Reading a minibinder interface, one side chain at a time

Our target is a viral A-type inclusion protein from Cytophagales, or possibly one domain of it: MSTTLKTALFVSALLVGACGSKNQEHGHDHEHGHDHEHPAADGSPNQALGEEVMKVHDEVMPKMNDIYKLKEGLKKKLSETGVADDKKKEIEQTITQLDSASDGMMVWMRAFNPQPDSLDEEKTREYLENEMEKVKKVQENIQQAIAKAEAIH

Our starting design is a minibinder of 91 residues: MTPEDREKAEEAKKMLEEAVRKNDLNMMSKVIQRLYKLFEKGEETGDKELLEVVKQQLEILKKEIKKRFPPSNPLAQYLIQEIDEVLKKLQ

Folding the sequences together gives this model.
């Protein structure tokens, strides 16, 4: 459906002019043949929503470094002599939580389709809204795991 | 390979080149996402030509990450690990 249907430019462009401009309705012709990681025209609501999803992605990626550093510190603490059994178990559970949080980000990145070209505009919006909820949950899980690990120190 | 898949593969190649030029690990992760979707499509459809393109681009990206970032960079290591998991399935 790449050509889909968006004839568009002429539709709203009546406001531009009674001047008979062609600049709109066919001026975006080759955009639907290129999904340059941007499934919709510049400034569309779905494009904005996709950008917001990727903004969360960009906020989460650096936190993967924090997870690594915290895990290394906890592993070192776990190998020390004299750690009480209940403390040792807390550390192990926290390392598992950190791993689960980072794995969730990797799983989300594999599943996310940045170019849902088989969907119409309404389905694309629903997809991106669902993915926003998912990536926000990944972000929350990472933040919670980091906070828990930081509290152990 | 369908014309749509060929176009997506070409876009991923261009994005890879830009990500490498900018030394941008976040952009590299986005390239991996795109290549992974093409990998899934190639496996689902049995498109060996597409799978070979995906393999070649992932090998290039892995090489460029290792060349530009030290082994102590955890984000780079996460991305290399991700690439290796896909490459393993392509062997």

The site on the target combines helical surface, with methionines such as Met61, Met64 and Met106 among polar and charged neighbours, and a loop running from Phe112 to Asp117. The binder faces it with helices 1, 2 and 4. Every structure here is predicted, and every binding verdict is computed from those structures rather than measured. We compare each mutant with the reference, the best design so far, which for now is the starting one.

We begin on binder helix 2 with Lys37 to Glu. The lysine rests against Asn113 in the target's loop. Predicted affinity is severely compromised, and the mutant has no reliable placement on the target. Reversing the charge may leave a carboxylate facing backbone oxygens, which suit a lysine much better.

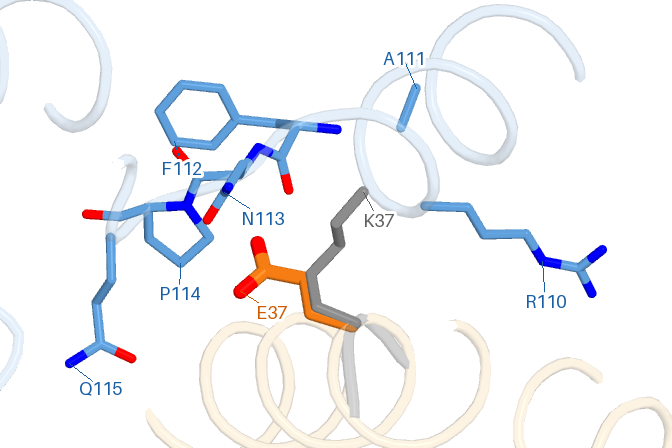
Binder Lys37 to Glu near target Arg110 through Gln115, with the old side chain gray, the new one orange and target residues blue. Here and below, any dashes link polar atoms that lie close in one sampled model; a bond that most other predictions lack is treated as absent in the text.

On helix 4 we try Pro74 to Trp. The proline lies against the target's Asn65 and Tyr68. The binder with this edit is predicted to underperform the reference. Its position is uncertain, so we can only suppose that the large indole fits poorly where a compact ring sits.

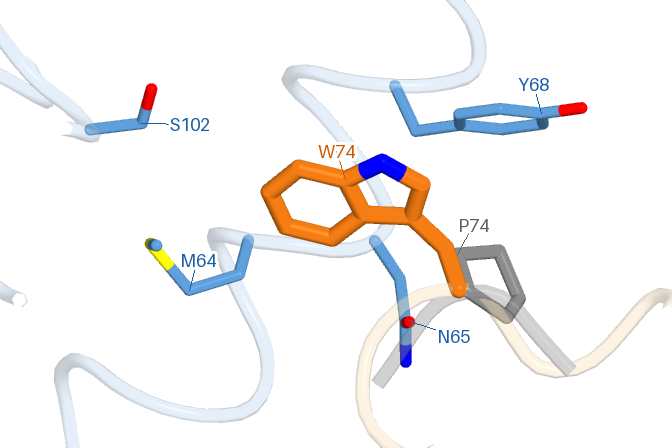
Pro74 to Trp, beside target Met64, Asn65 and Tyr68.

Now take Arg34 to Lys, on helix 2. The arginine leans on target Gln115 and hydrogen-bonds to it. Engagement with the target likely fades sharply, and no trustworthy complex emerges. Since the positive charge survives, what matters is probably arginine's reach and its flat, hydrogen-bonding guanidinium group.

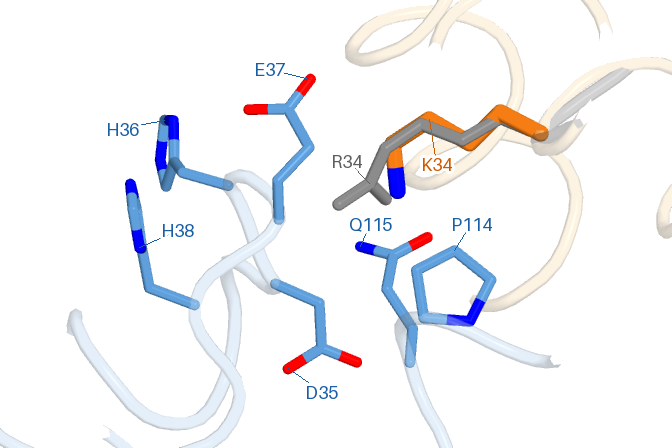
Arg34 to Lys, with target Pro114, Gln115 and Asp35 through His38.

The binder is next altered by Leu75 to Glu, on helix 4, where the leucine touches target Met61. Its modelled grip is greatly loosened, and no dependable pose remains. Pressing a charge against methionine would mean shedding water with little in return.

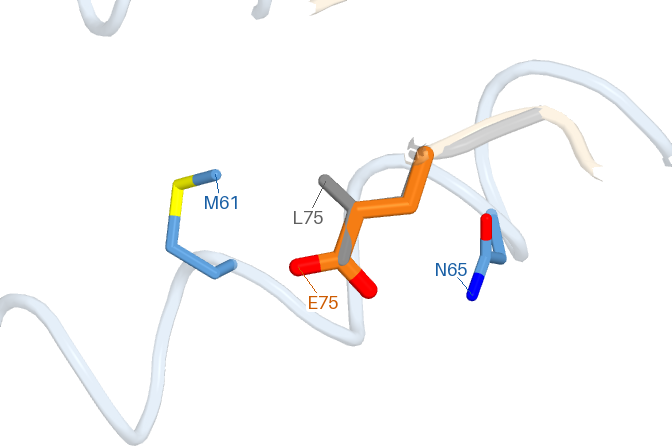
Leu75 to Glu, beside target Met61 and Asn65.

What about Glu7 to Phe? This helix 1 glutamate has no consistent partner on the target. The computed call is weaker binding than the reference. The mutant cannot be placed with confidence, and the contacts do not explain the loss.

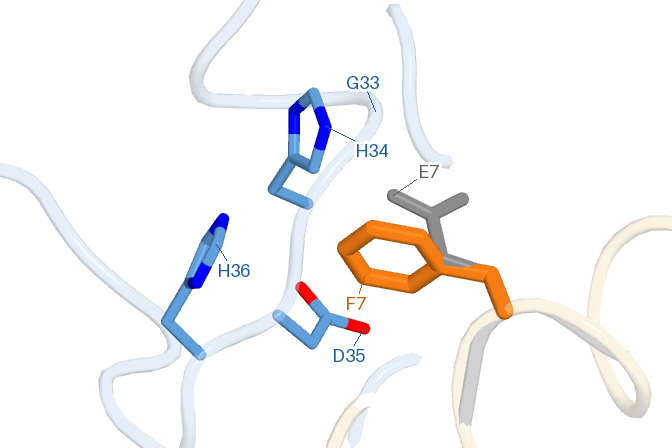
Glu7 to Phe, near target Gly33 through His36.

With Leu75 to Ala, we shorten the side chain that meets target Met61 but keep it nonpolar. The predicted consequence is that binding worsens greatly, with no well-defined pose. Alanine brings no charge, so the leucine's hydrophobic bulk itself seems to matter.

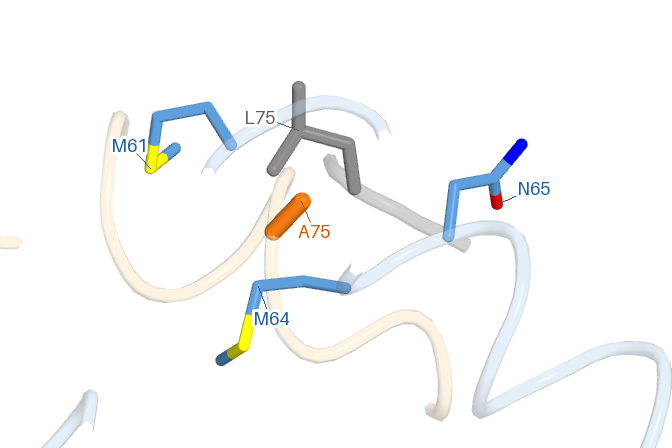
Leu75 to Ala, with target Met61, Met64 and Asn65.

On helix 1, Glu11 to Asp trims one carbon from a side chain that hydrogen-bonds to target Gln115. Predicted affinity is essentially unaltered. The binder shifts, and the aspartate finds no lasting contact, which suggests this hydrogen bond is dispensable. We keep the glutamate.

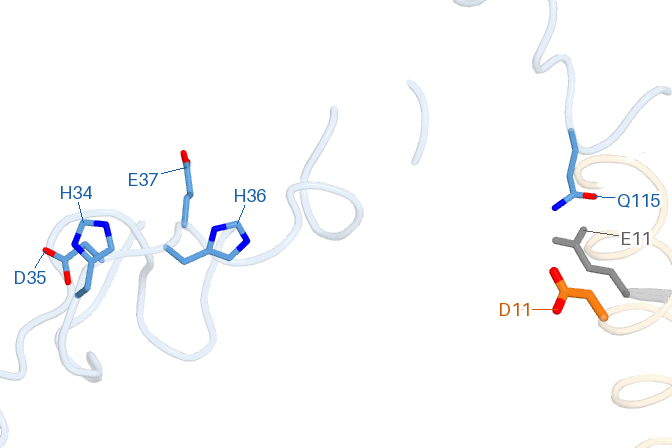
Glu11 to Asp, with target Gln115 and His34 through Glu37.

Leu75 to Gly removes the side chain facing target Met61 altogether. This binder is expected to fall far short of the reference, and where it would sit is unclear. Glycine offers no side-chain packing, and its flexibility may also unsettle helix 4.

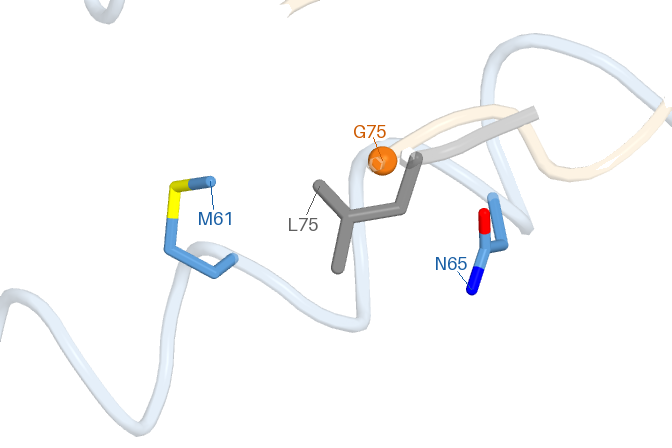
Leu75 to Gly, beside target Met61 and Asn65.

Next is Asn26 to His, on helix 2, where the asparagine also touches target Met61. The mutant's engagement likely falls off steeply. We have no credible pose to inspect, but a rigid, polar ring may be the wrong shape for this spot.

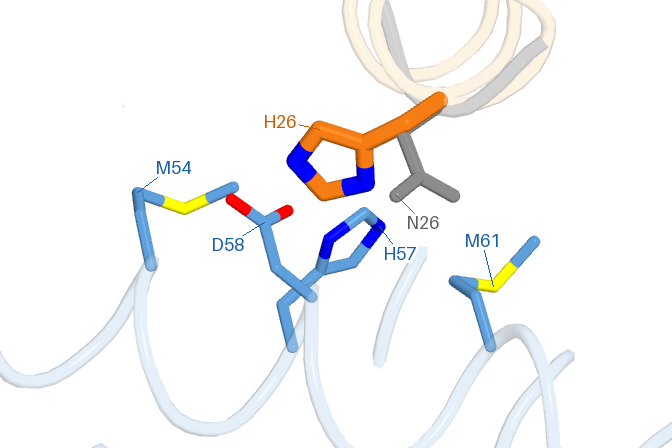
Asn26 to His, among target Met54, His57, Asp58 and Met61.

Early in helix 1, Glu4 to Lys reverses the charge of a residue with no regular target contact. The binder's predicted grip tightens. The pose adjusts, and the lysine just grazes target Asp117. With so light a touch, the likely benefit is electrostatic, as repulsion gives way to attraction. Lys4 becomes part of the reference.

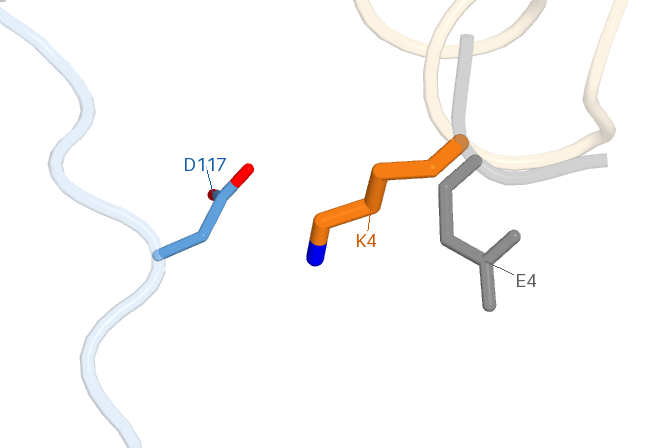
Glu4 to Lys, near target Asp117.

On that background we make Lys30 to Arg. This helix 2 lysine lies along target Met54 and His57 and forms a salt bridge with Asp58. The computed call is a large improvement over the reference. In a shifted pose, the arginine gives up His57, keeps Met54 and Asp58, and adds a salt bridge to target Glu51. Elsewhere, binder Glu82 settles against target Met106. The broad guanidinium probably helps by spanning both acids, and we carry Arg30 forward.

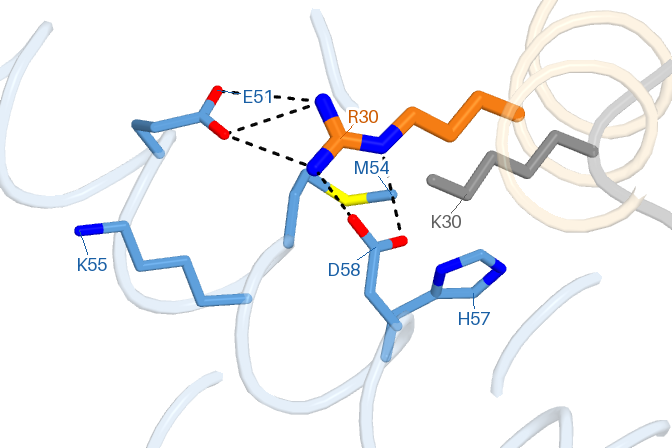
Lys30 to Arg, with target Glu51, Met54, His57 and Asp58.

Now consider Asn26 to Ile. In the current reference, the asparagine sits against target Asp58 and hydrogen-bonds to its backbone. The consequence, as modelled, is that binding improves. Isoleucine cannot make that bond, but it nestles against target Asp58, Met61 and Pro62. A branched, nonpolar side chain seems to fit this patch better than either asparagine or histidine. Ile26 joins the reference.

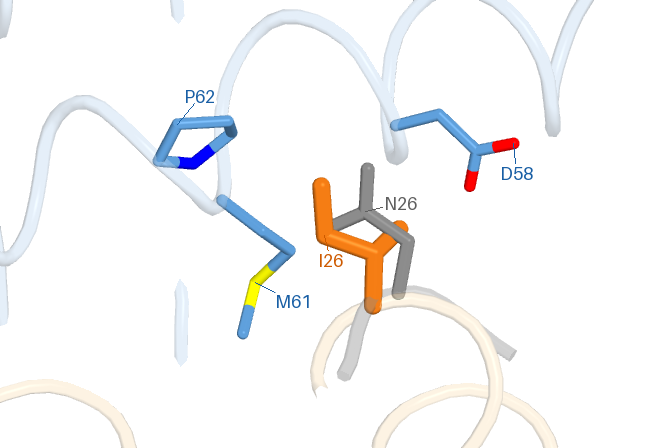
Asn26 to Ile, beside target Asp58, Met61 and Pro62.

On helix 4, Tyr78 to Phe takes the hydroxyl off a ring that contacts target Met64. Expected affinity stays about the same. The binder moves, the phenylalanine meets target Met61, Met64 and Met106, and binder Ser29 also reaches Met61. The hydroxyl appears unimportant, and a longer list of contacts need not mean a better interface. We leave the reference as it is.

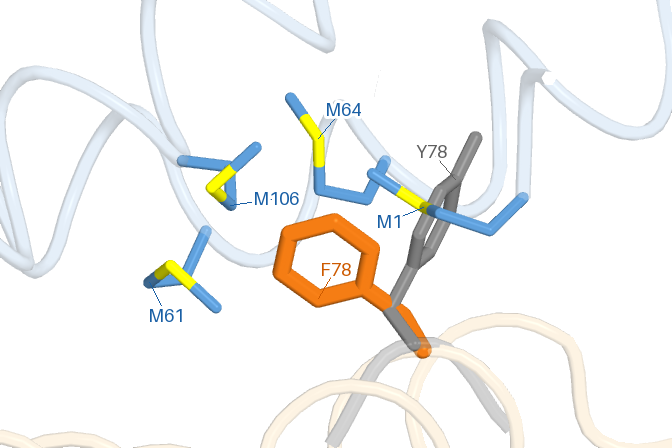
Tyr78 to Phe, among target Met61, Met64 and Met106.

Pro74 to Gln replaces the ring that rests on target Asn65 and Tyr68. This binder roughly matches the reference in predicted binding. The glutamine keeps the Tyr68 contact, and its backbone hydrogen-bonds to Asn65. As the pose shifts, binder Arg34 regains its hydrogen bond to target Gln115, while binder Ser29 loses its bond to target His57. These changes may simply cancel, and Pro74 stays.

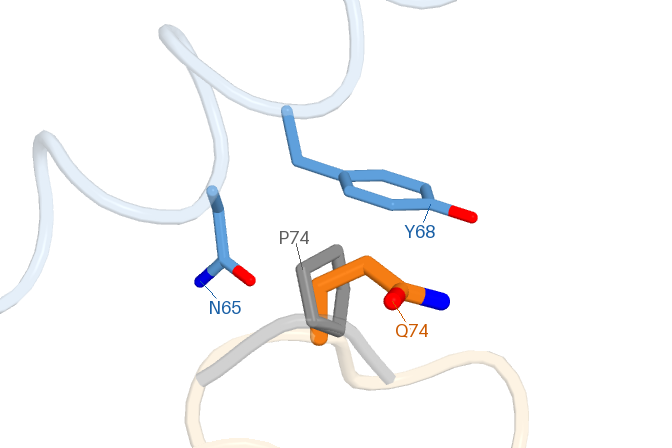
Pro74 to Gln, beside target Asn65 and Tyr68.

Next door we try Leu75 to Lys. By now the leucine touches target Met61 and Met64, with a backbone hydrogen bond to Asn65. Engagement likely weakens a great deal. The lysine keeps that bond and lies against Asn65, but leaves both methionines. The binder shifts too, gaining the bond from Arg34 to target Gln115 and losing a salt bridge that Lys4 makes with target Asp117 in the reference. Lost hydrophobic packing is the likeliest cause, and it would also account for glutamate, alanine and glycine here.

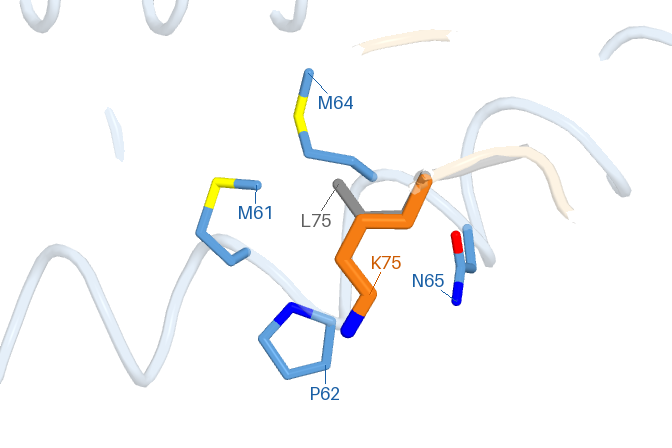
Leu75 to Lys, with target Met61, Pro62, Met64 and Asn65.

Tyr78 to Leu exchanges the aromatic ring on target Met64 for a smaller, aliphatic side chain. The modelled grip becomes tighter. Leucine contacts target Met64 and Met106, and binder Arg34 again hydrogen-bonds to target Gln115. That bond also appears in mutants that gain nothing, and phenylalanine also reaches Met106, so the advantage plausibly lies in how leucine's shape fits among the methionines. We keep Leu78.

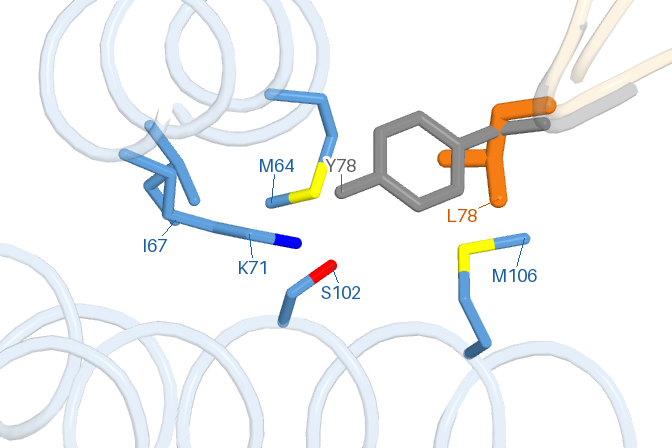
Tyr78 to Leu, with target Met64, Ile67 and Met106.

The best design overall thus combines Glu4 to Lys, Asn26 to Ile, Lys30 to Arg and Tyr78 to Leu. It has a confidently modelled interface and is predicted to bind far better than the start. Here is its sequence: MTPKDREKAEEAKKMLEEAVRKNDLIMMSRVIQRLYKLFEKGEETGDKELLEVVKQQLEILKKEIKKRFPPSNPLAQLLIQEIDEVLKKLQ

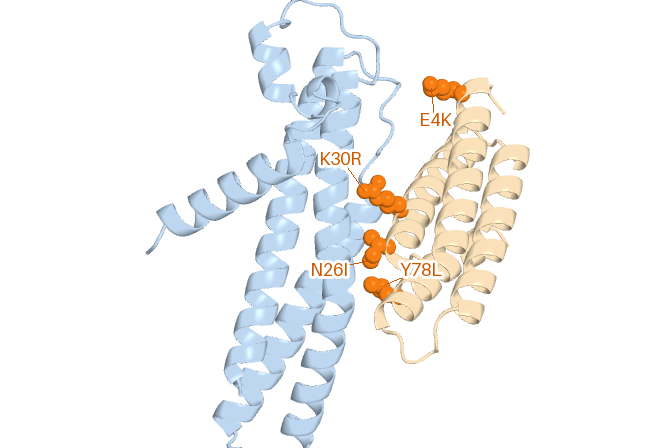
The whole final complex, with the target pale blue, the binder pale orange and side chains that differ from the start as orange spheres.

So what does this target want from a binder? Against its methionine-rich surface, the predictions favor medium-sized, branched, nonpolar side chains: Ile26 on target Met61 and Pro62, Leu75 on Met61 and Met64, and Leu78 on Met64 and Met106. Around that core they favor well-placed positive residues, with Arg30 bridging target Glu51 and Asp58, Lys4 joining Lys8 at target Asp117, and Arg34 on target Gln115. Binder Lys37 belongs here too, hydrogen-bonding in the final model to the backbone of target Arg110 and Ala111.

The predictions tolerate aspartate at binder position 11, glutamine at 74 and phenylalanine in place of tyrosine at 78, without rewarding them. They count against phenylalanine at 7 and tryptophan at 74. Above all, they advise against histidine at 26, lysine at 34, glutamate at 37, and a small or charged residue in place of Leu75.